The RNA-binding protein KhpA poses a mixed chemical problem: how can one nanobody accommodate nonpolar side chains on helices, polar backbone groups along a strand, and nearby charges of both signs? All structures here are modelled, and each effect on binding comes from a computed assessment of the interface, not from an experiment.

Target sequence: MIADFVAQFAKLIASYPDDVRVEVKEGDETAEILLYANQSDIGKLIGKEGKMIGAIKTVISGCKAKDGMSYRINVEAIK

Starting nanobody: DVQLVESGGGLVQPGGSLRLSCAASGRTSSEGSMGWFRQAPGKEREFIGAILVKLDVIYYALSEKGRFTISRDNSKNTLYLQMNSLRPEDTAVYYCAAGRGQGTDESEFLYWGQGTLVTVSS

Structure prediction before any mutation:
């Protein structure tokens, strides 16, 4: 599942993995992935370690070829 | 060189909504970012959120708790900030910024608009 992959990947990066949550909101051909994390981990998830969020999107784009869905990622701090 | 022009600011009552626009011209890089900052009277400029343009990834500061939504017109160089459930403490000058930034610090944004004033008052 894409949500599980994103959550597991983010938890490996985060200093506060227990604050990581992922929600998916599905539309017709587009799904929105909402990645919630501790405020101190936002930089790590985006680009603090190079193109980290880009790597996540690359893996997810392979799923588009299988299920026809386009994915957008939003990252939000929860604490 | 990038030119940024904000619009949509004004006076709004608490609980109301506003949509700010930022028109960009002369865009220099698809690997860049566009974002929103605000500065309330007597306070330091504060990051609201940004989009990584190439990746189409949006990220937000904690303090907004989902009241503010960033979007971008795919056919235009226009960034939007939808502000809902506005409160008096949201009163500030709102700035659009662009650059190669991938963090929340203003030093990572190279180009700035002049700002648009939002006043939330009963």
């Amino acid at each position: 599942m894409i949500a599980d992959f994103v959550a597991q990947f983010a938890k490996l990066i985060a200093s506060y993995p227990d604050d990581v949550r992922v929600e998916v909101k599905e539309g017709d051909e587009t799904a929105e992935i909402l990645l919630y994390a501790n405020q101190s981990d936002i930089g790590k998830l985006i680009g603090k370690e190079g193109k980290m969020i880009g790597a996540i999107k690359t893996v997810i784009s392979g799923c588009k070829a299988k299920d026809g869905m386009s994915y957008r990622i939003n990252v939000e701090a929860i604490k | 060189d990038v030119q940024l022009v904000e619009s949509g600011g004004g006076l709004v009552q608490p609980g109301g909504s506003l949509r700010l626009s930022c028109a960009a011209s002369g865009r220099t890089s698809s690997e860049g970012s566009m974002g929103w900052f605000r500065q309330a009277p007597g306070k330091e400029r504060e990051f609201i959120g940004a989009i990584l343009v190439k990746l189409d990834v949006i990220y937000y500061a904690l303090s907004e708790k989902g009241r503010f939504t960033i979007s971008r017109d795919n056919s235009k160089n226009t960034l939007y900030l939808q502000m809902n459930s506005l409160r008096p403490e949201d009163t500030a000058v709102y700035y659009c910024a662009a650059g190669r930034g991938q963090g929340t610090d203003e030093s990572e944004f190279l180009y700035w608009g002049q700002g648009t004033l939002v006043t939330v008052s009963s």

Numbering is sequential along each chain and follows no antibody scheme. Each replacement is made in the running best, initially the starting nanobody.

## Round 1: V57Y

Problem. What happens when binder V57, in CDR2, becomes tyrosine?

Solution. V57Y is predicted to impair binding severely and is dropped. Valine rests against target helix residue I53, whereas the variant cannot be placed reliably. The ring may be too large for the space.

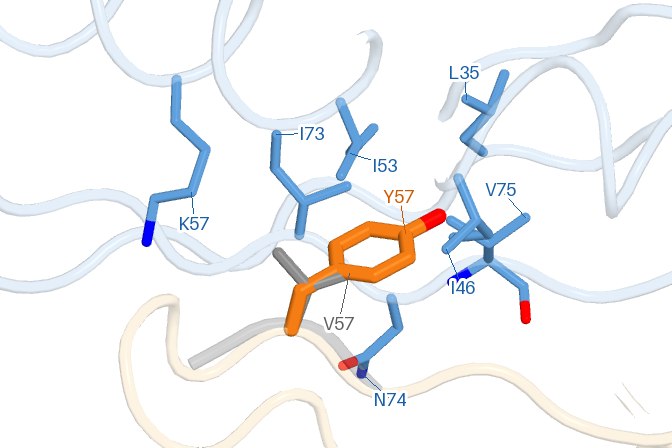
V57Y is overlaid on the earlier pose near target I46, I53 and K57, with the old side chain gray, the new one orange and target residues blue. These views use one predicted model apiece and draw its polar contacts as dashes; some don't hold up in repeat predictions, and the text doesn't count them.

## Round 2: V57W

Problem. How does tryptophan fare at the same position?

Solution. V57W underperforms badly in silico, so valine stays. Packing against target I53 gives way to an uncertain pose, again suggesting limited room.

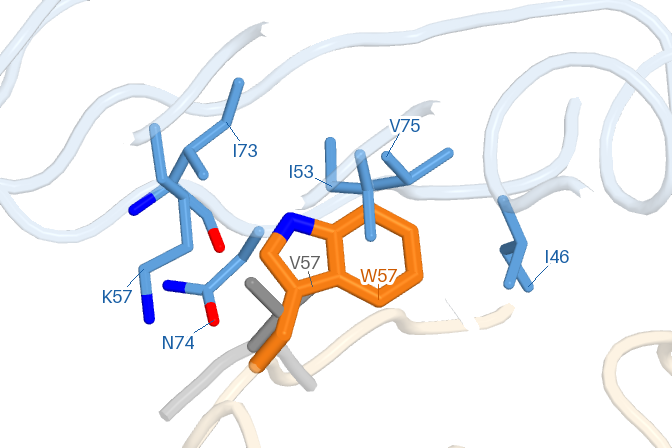
V57W is shown with target I46, I53, K57 and V75.

## Round 3: T104V

Problem. In CDR3, T104V exchanges a hydroxyl for a methyl group. What follows?

Solution. The replacement is expected to help and joins the running best. Threonine has no lasting target contact, while valine meets target I46, plausibly a better match for that nonpolar helix surface. Elsewhere, binder Q102 gains packing and a backbone hydrogen bond with target E49. Less favorably, binder E108 approaches that like charge, and binder L62 leaves the target's C-terminal residues.

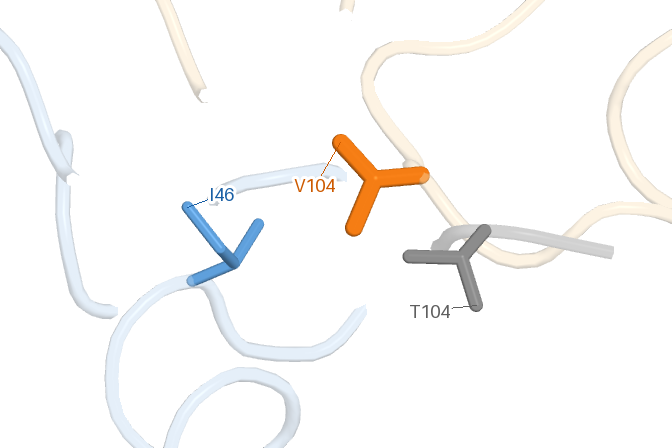
T104V is shown beside target I46.

## Round 4: I58A

Problem. What does trimming CDR2 residue I58 to alanine do?

Solution. The predicted effect is negative, and isoleucine is retained. Its backbone pairs with those of target I73 and V75. Alanine keeps the V75 bond but trades I73 for N74, while binder Q102 shifts from target E49 to K48. A β-branched side chain may hold the strand shape better.

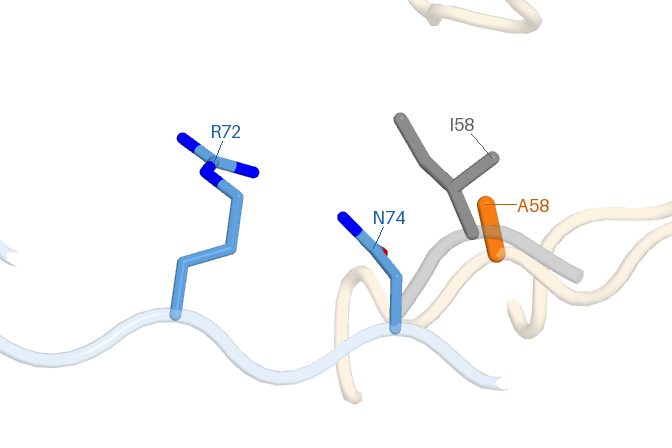
I58A appears with target R72 and N74.

## Round 5: D56K

Problem. D56K reverses a charge in CDR2. How does the design respond?

Solution. Predicted binding is essentially unchanged, and the running best keeps aspartate. Its salt bridge to target R72 disappears, and lysine only grazes target K57 and I73. The bridge apparently contributes little, perhaps because water competes for both charges.

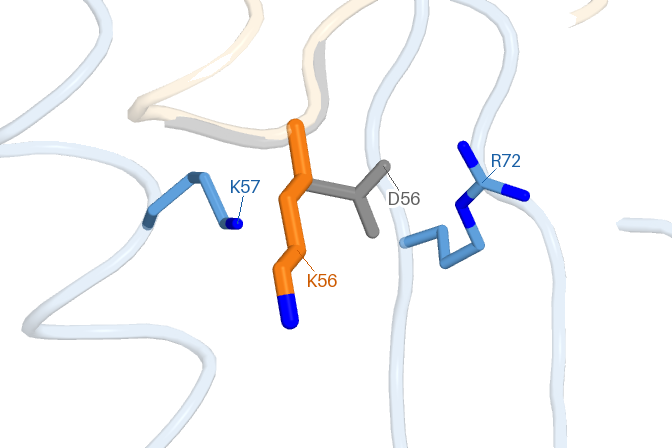
D56K is drawn with target K57 and R72.

## Round 6: V57Y

Problem. With binder V104 in place, what does V57Y do?

Solution. The variant is far less likely to bind, by the model, and is set aside. Valine now lies against both target I53 and K57, while tyrosine yields no dependable pose. The CDR3 change does not seem to make room here.

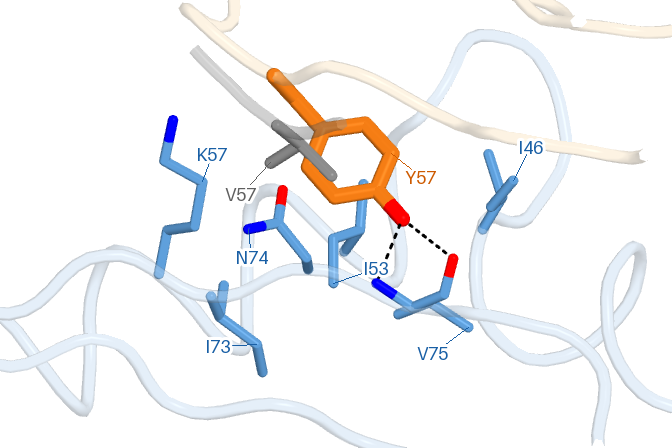
V57Y appears among target I46, I53, K57 and I73.

## Round 7: V57R

Problem. What if that CDR2 position takes flexible, charged arginine?

Solution. V57R is expected to hurt greatly, so valine remains. No trustworthy arrangement replaces its packing with target I53 and K57. Excess size could explain all the replacements tried here, and arginine may also be repelled by the target lysine.

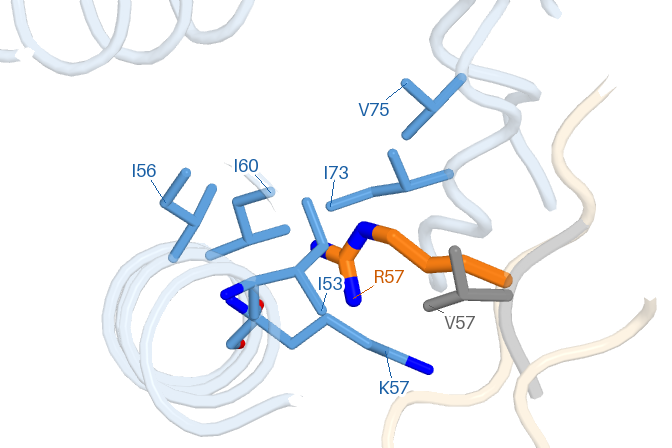
V57R is overlaid on the earlier pose among target I53, I56, K57 and I60.

## Round 8: G101H

Problem. G101H gives a CDR3 glycine an imidazole side chain. What is the effect?

Solution. This variant outperforms in silico and becomes the running best. Glycine only brushes target loop residue E49, whereas histidine packs against it and forms a hydrogen bond. Binder Q102 also pairs its backbone with target G50. A better anchored CDR3 probably explains the gain, although CDR2 contacts shift too and binder E108 no longer sits near target E49.

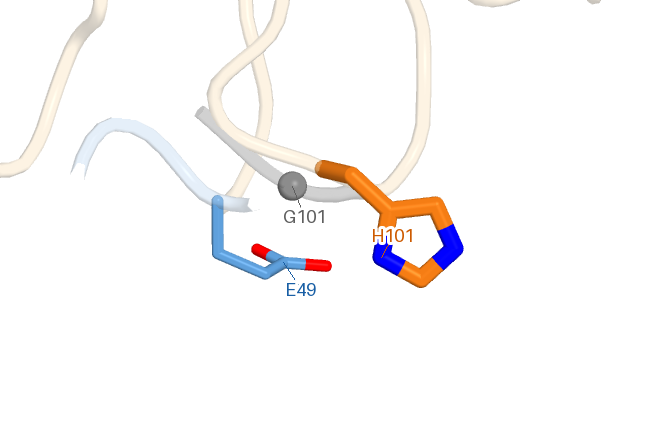
G101H is shown beside target E49.

## Round 9: L55N

Problem. How does polar asparagine compare with leucine at CDR2 position 55?

Solution. The predicted effect of L55N is strongly negative, and leucine stays. Leucine covers target G50, and its backbone hydrogen bonds to target K57. The variant has no reliable pose. Since asparagine could make the same backbone bond, lost nonpolar packing is the likelier cause.

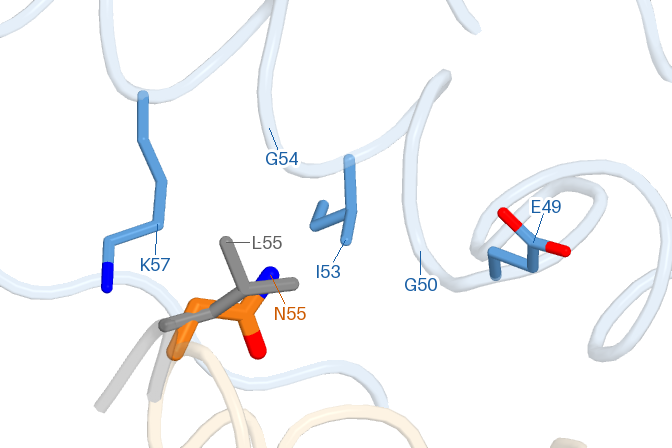
L55N is drawn with target G50, I53, G54 and K57.

## Round 10: L52Y

Problem. What comes of placing an aromatic ring in CDR2 through L52Y?

Solution. Binding is predicted to suffer greatly, and the replacement is discarded. Leucine lightly touches target I46, G50 and I53, but with tyrosine the complex is uncertain. Light contact need not mean there is space for a ring.

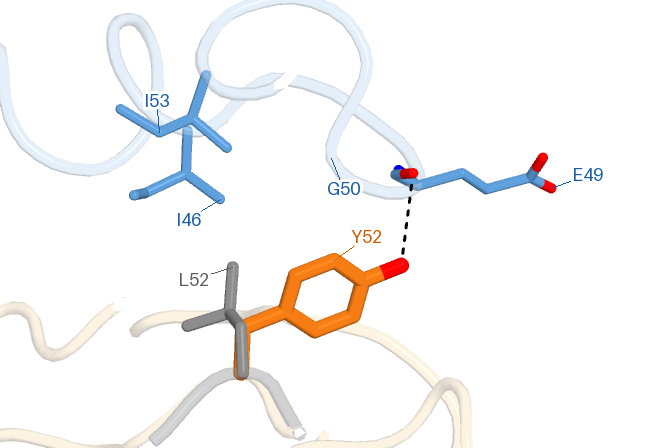
L52Y appears with target I46, E49, G50 and I53.

## Round 11: I58A

Problem. With binder H101 present, how does I58A fare?

Solution. It underperforms in silico and is not kept. Both residues make the same kinds of contact with target N74 and V75, so local contacts do not explain the result. Among other shifts, binder H101 loses its hydrogen bond to target E49, suggesting an indirect cost.

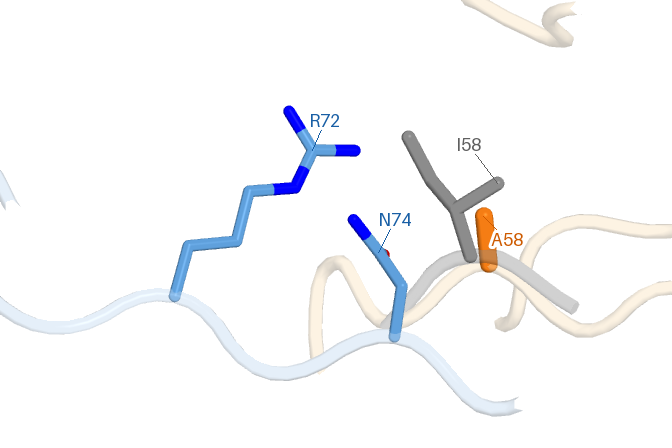
I58A is shown near target R72 and N74.

## Round 12: I58M

Problem. What about long, unbranched methionine at that position?

Solution. I58M is about neutral in silico, so isoleucine remains. Methionine preserves packing with target N74 and backbone pairing with V75, while reaching R72 and pairing with I73. Taken with alanine, this suggests that side-chain bulk matters more here than β-branching.

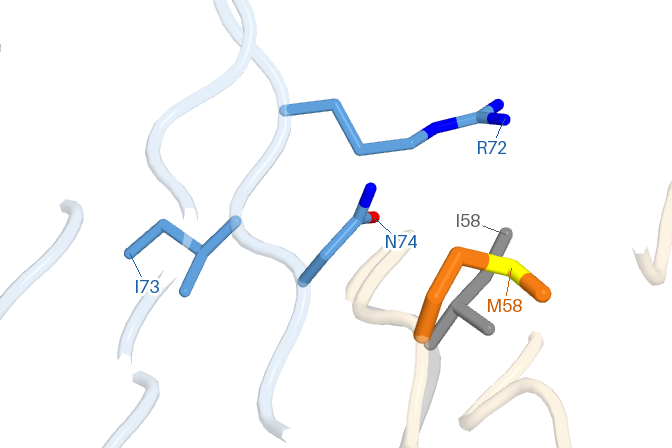
I58M is shown with target R72, I73 and N74.

## Round 13: V104A

Problem. What does shortening CDR3 residue V104 to alanine do?

Solution. V104A is predicted to impair binding sharply, and valine is kept. Valine skims target I42 and I46, while alanine makes no persistent contact. The bond from binder H101 to target E49 also disappears. Even a light nonpolar contact may help position the whole loop.

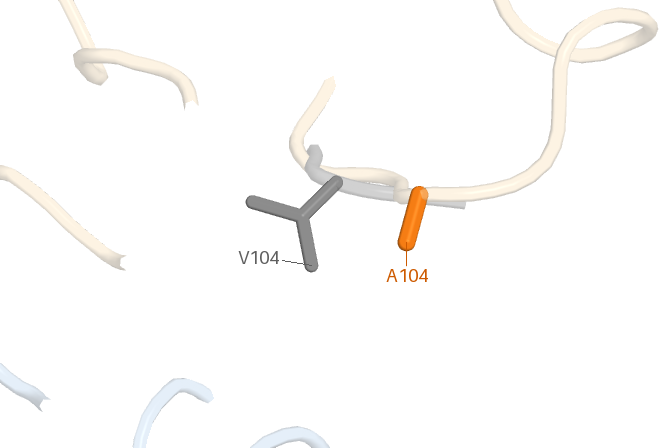
V104A is shown with the old binder laid onto the new pose and no target residue close enough to draw.

## Round 14: Y59F

Problem. Y59F removes a hydroxyl from CDR2. What results?

Solution. The variant is about as likely to bind, by the model, and tyrosine stays. Either ring sits against target I42, V75 and A77, so the hydroxyl appears dispensable.

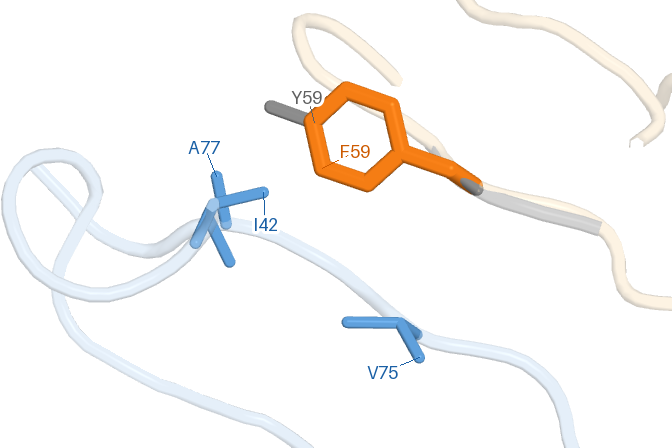
Y59F appears with target I42, V75 and A77.

## Round 15: G103S

Problem. How does the design respond to G103S in CDR3?

Solution. The replacement is predicted to improve binding and enters the running best. Neither residue touches the target consistently, so direct contacts offer no explanation. Serine may restrict the loop's flexibility, and binder L52 now settles against target I46.

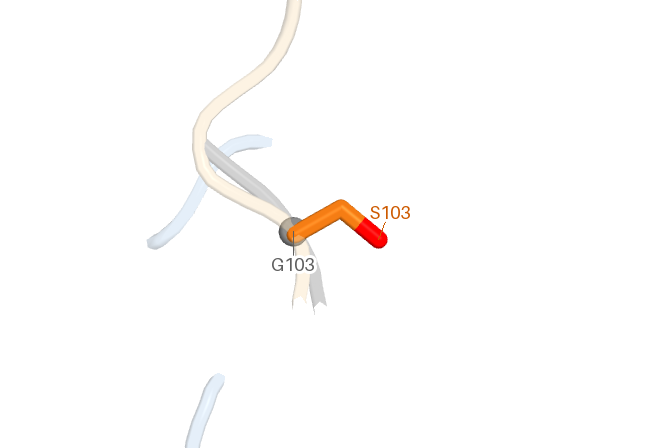
G103S is shown with no target residue near enough to draw.

## Round 16: Y59H

Problem. What happens when Y59H puts a smaller, more polar ring in CDR2?

Solution. It is expected to hurt considerably and is dropped. Histidine keeps contact with target I42 and hydrogen bonds to the V75 backbone, but loses tyrosine's packing against V75 and A77. Given the phenylalanine result, a broad nonpolar face seems more valuable than that bond.

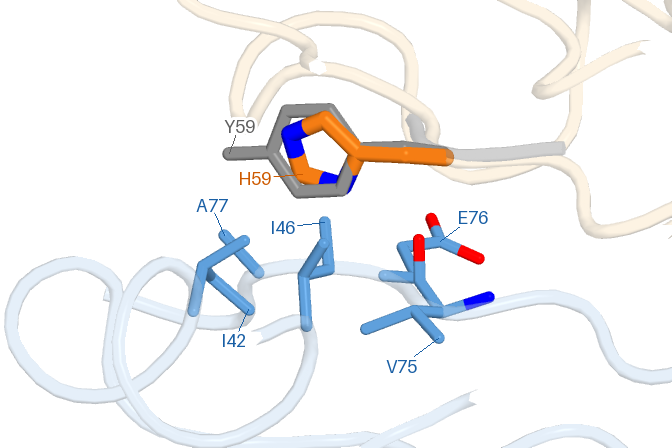
Y59H is drawn with target I42, I46, V75 and A77.

## What the predictions favor

The overall best carries T104V, G101H and G103S. It far outperforms the start in silico and has a confidently modelled interface.

Final nanobody: DVQLVESGGGLVQPGGSLRLSCAASGRTSSEGSMGWFRQAPGKEREFIGAILVKLDVIYYALSEKGRFTISRDNSKNTLYLQMNSLRPEDTAVYYCAAGRHQSVDESEFLYWGQGTLVTVSS

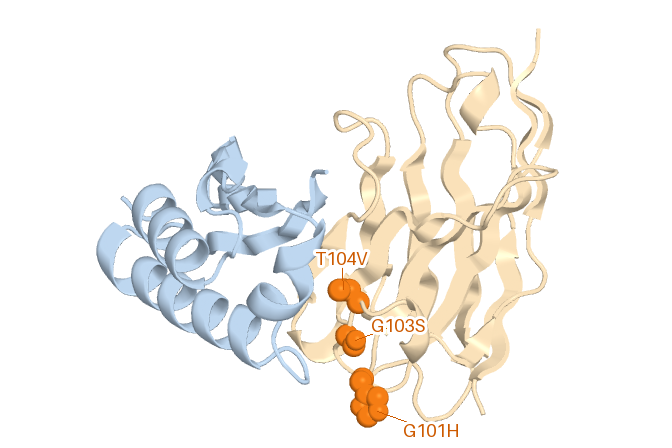
The final complex shows the target in pale blue, the binder in pale orange and side chains that differ from the start as orange spheres.

The predictions favor a binder that pairs the backbones of I58 and framework Y60 with the target strand at V75 and A77. Around that pairing, the binder does well with leucines at 52 and 55, compact valine at 57, isoleucine or methionine at 58, and tyrosine or phenylalanine at 59. In CDR3, the preference is for histidine at 101 to engage target E49, serine at 103, and valine at 104 beside target I42 and I46. The salt bridge from binder D56 appears optional.

The choices to avoid in the binder, by these predictions, are bulky residues at 57, tyrosine at 52, asparagine at 55, histidine at 59, and alanine at 58 or 104.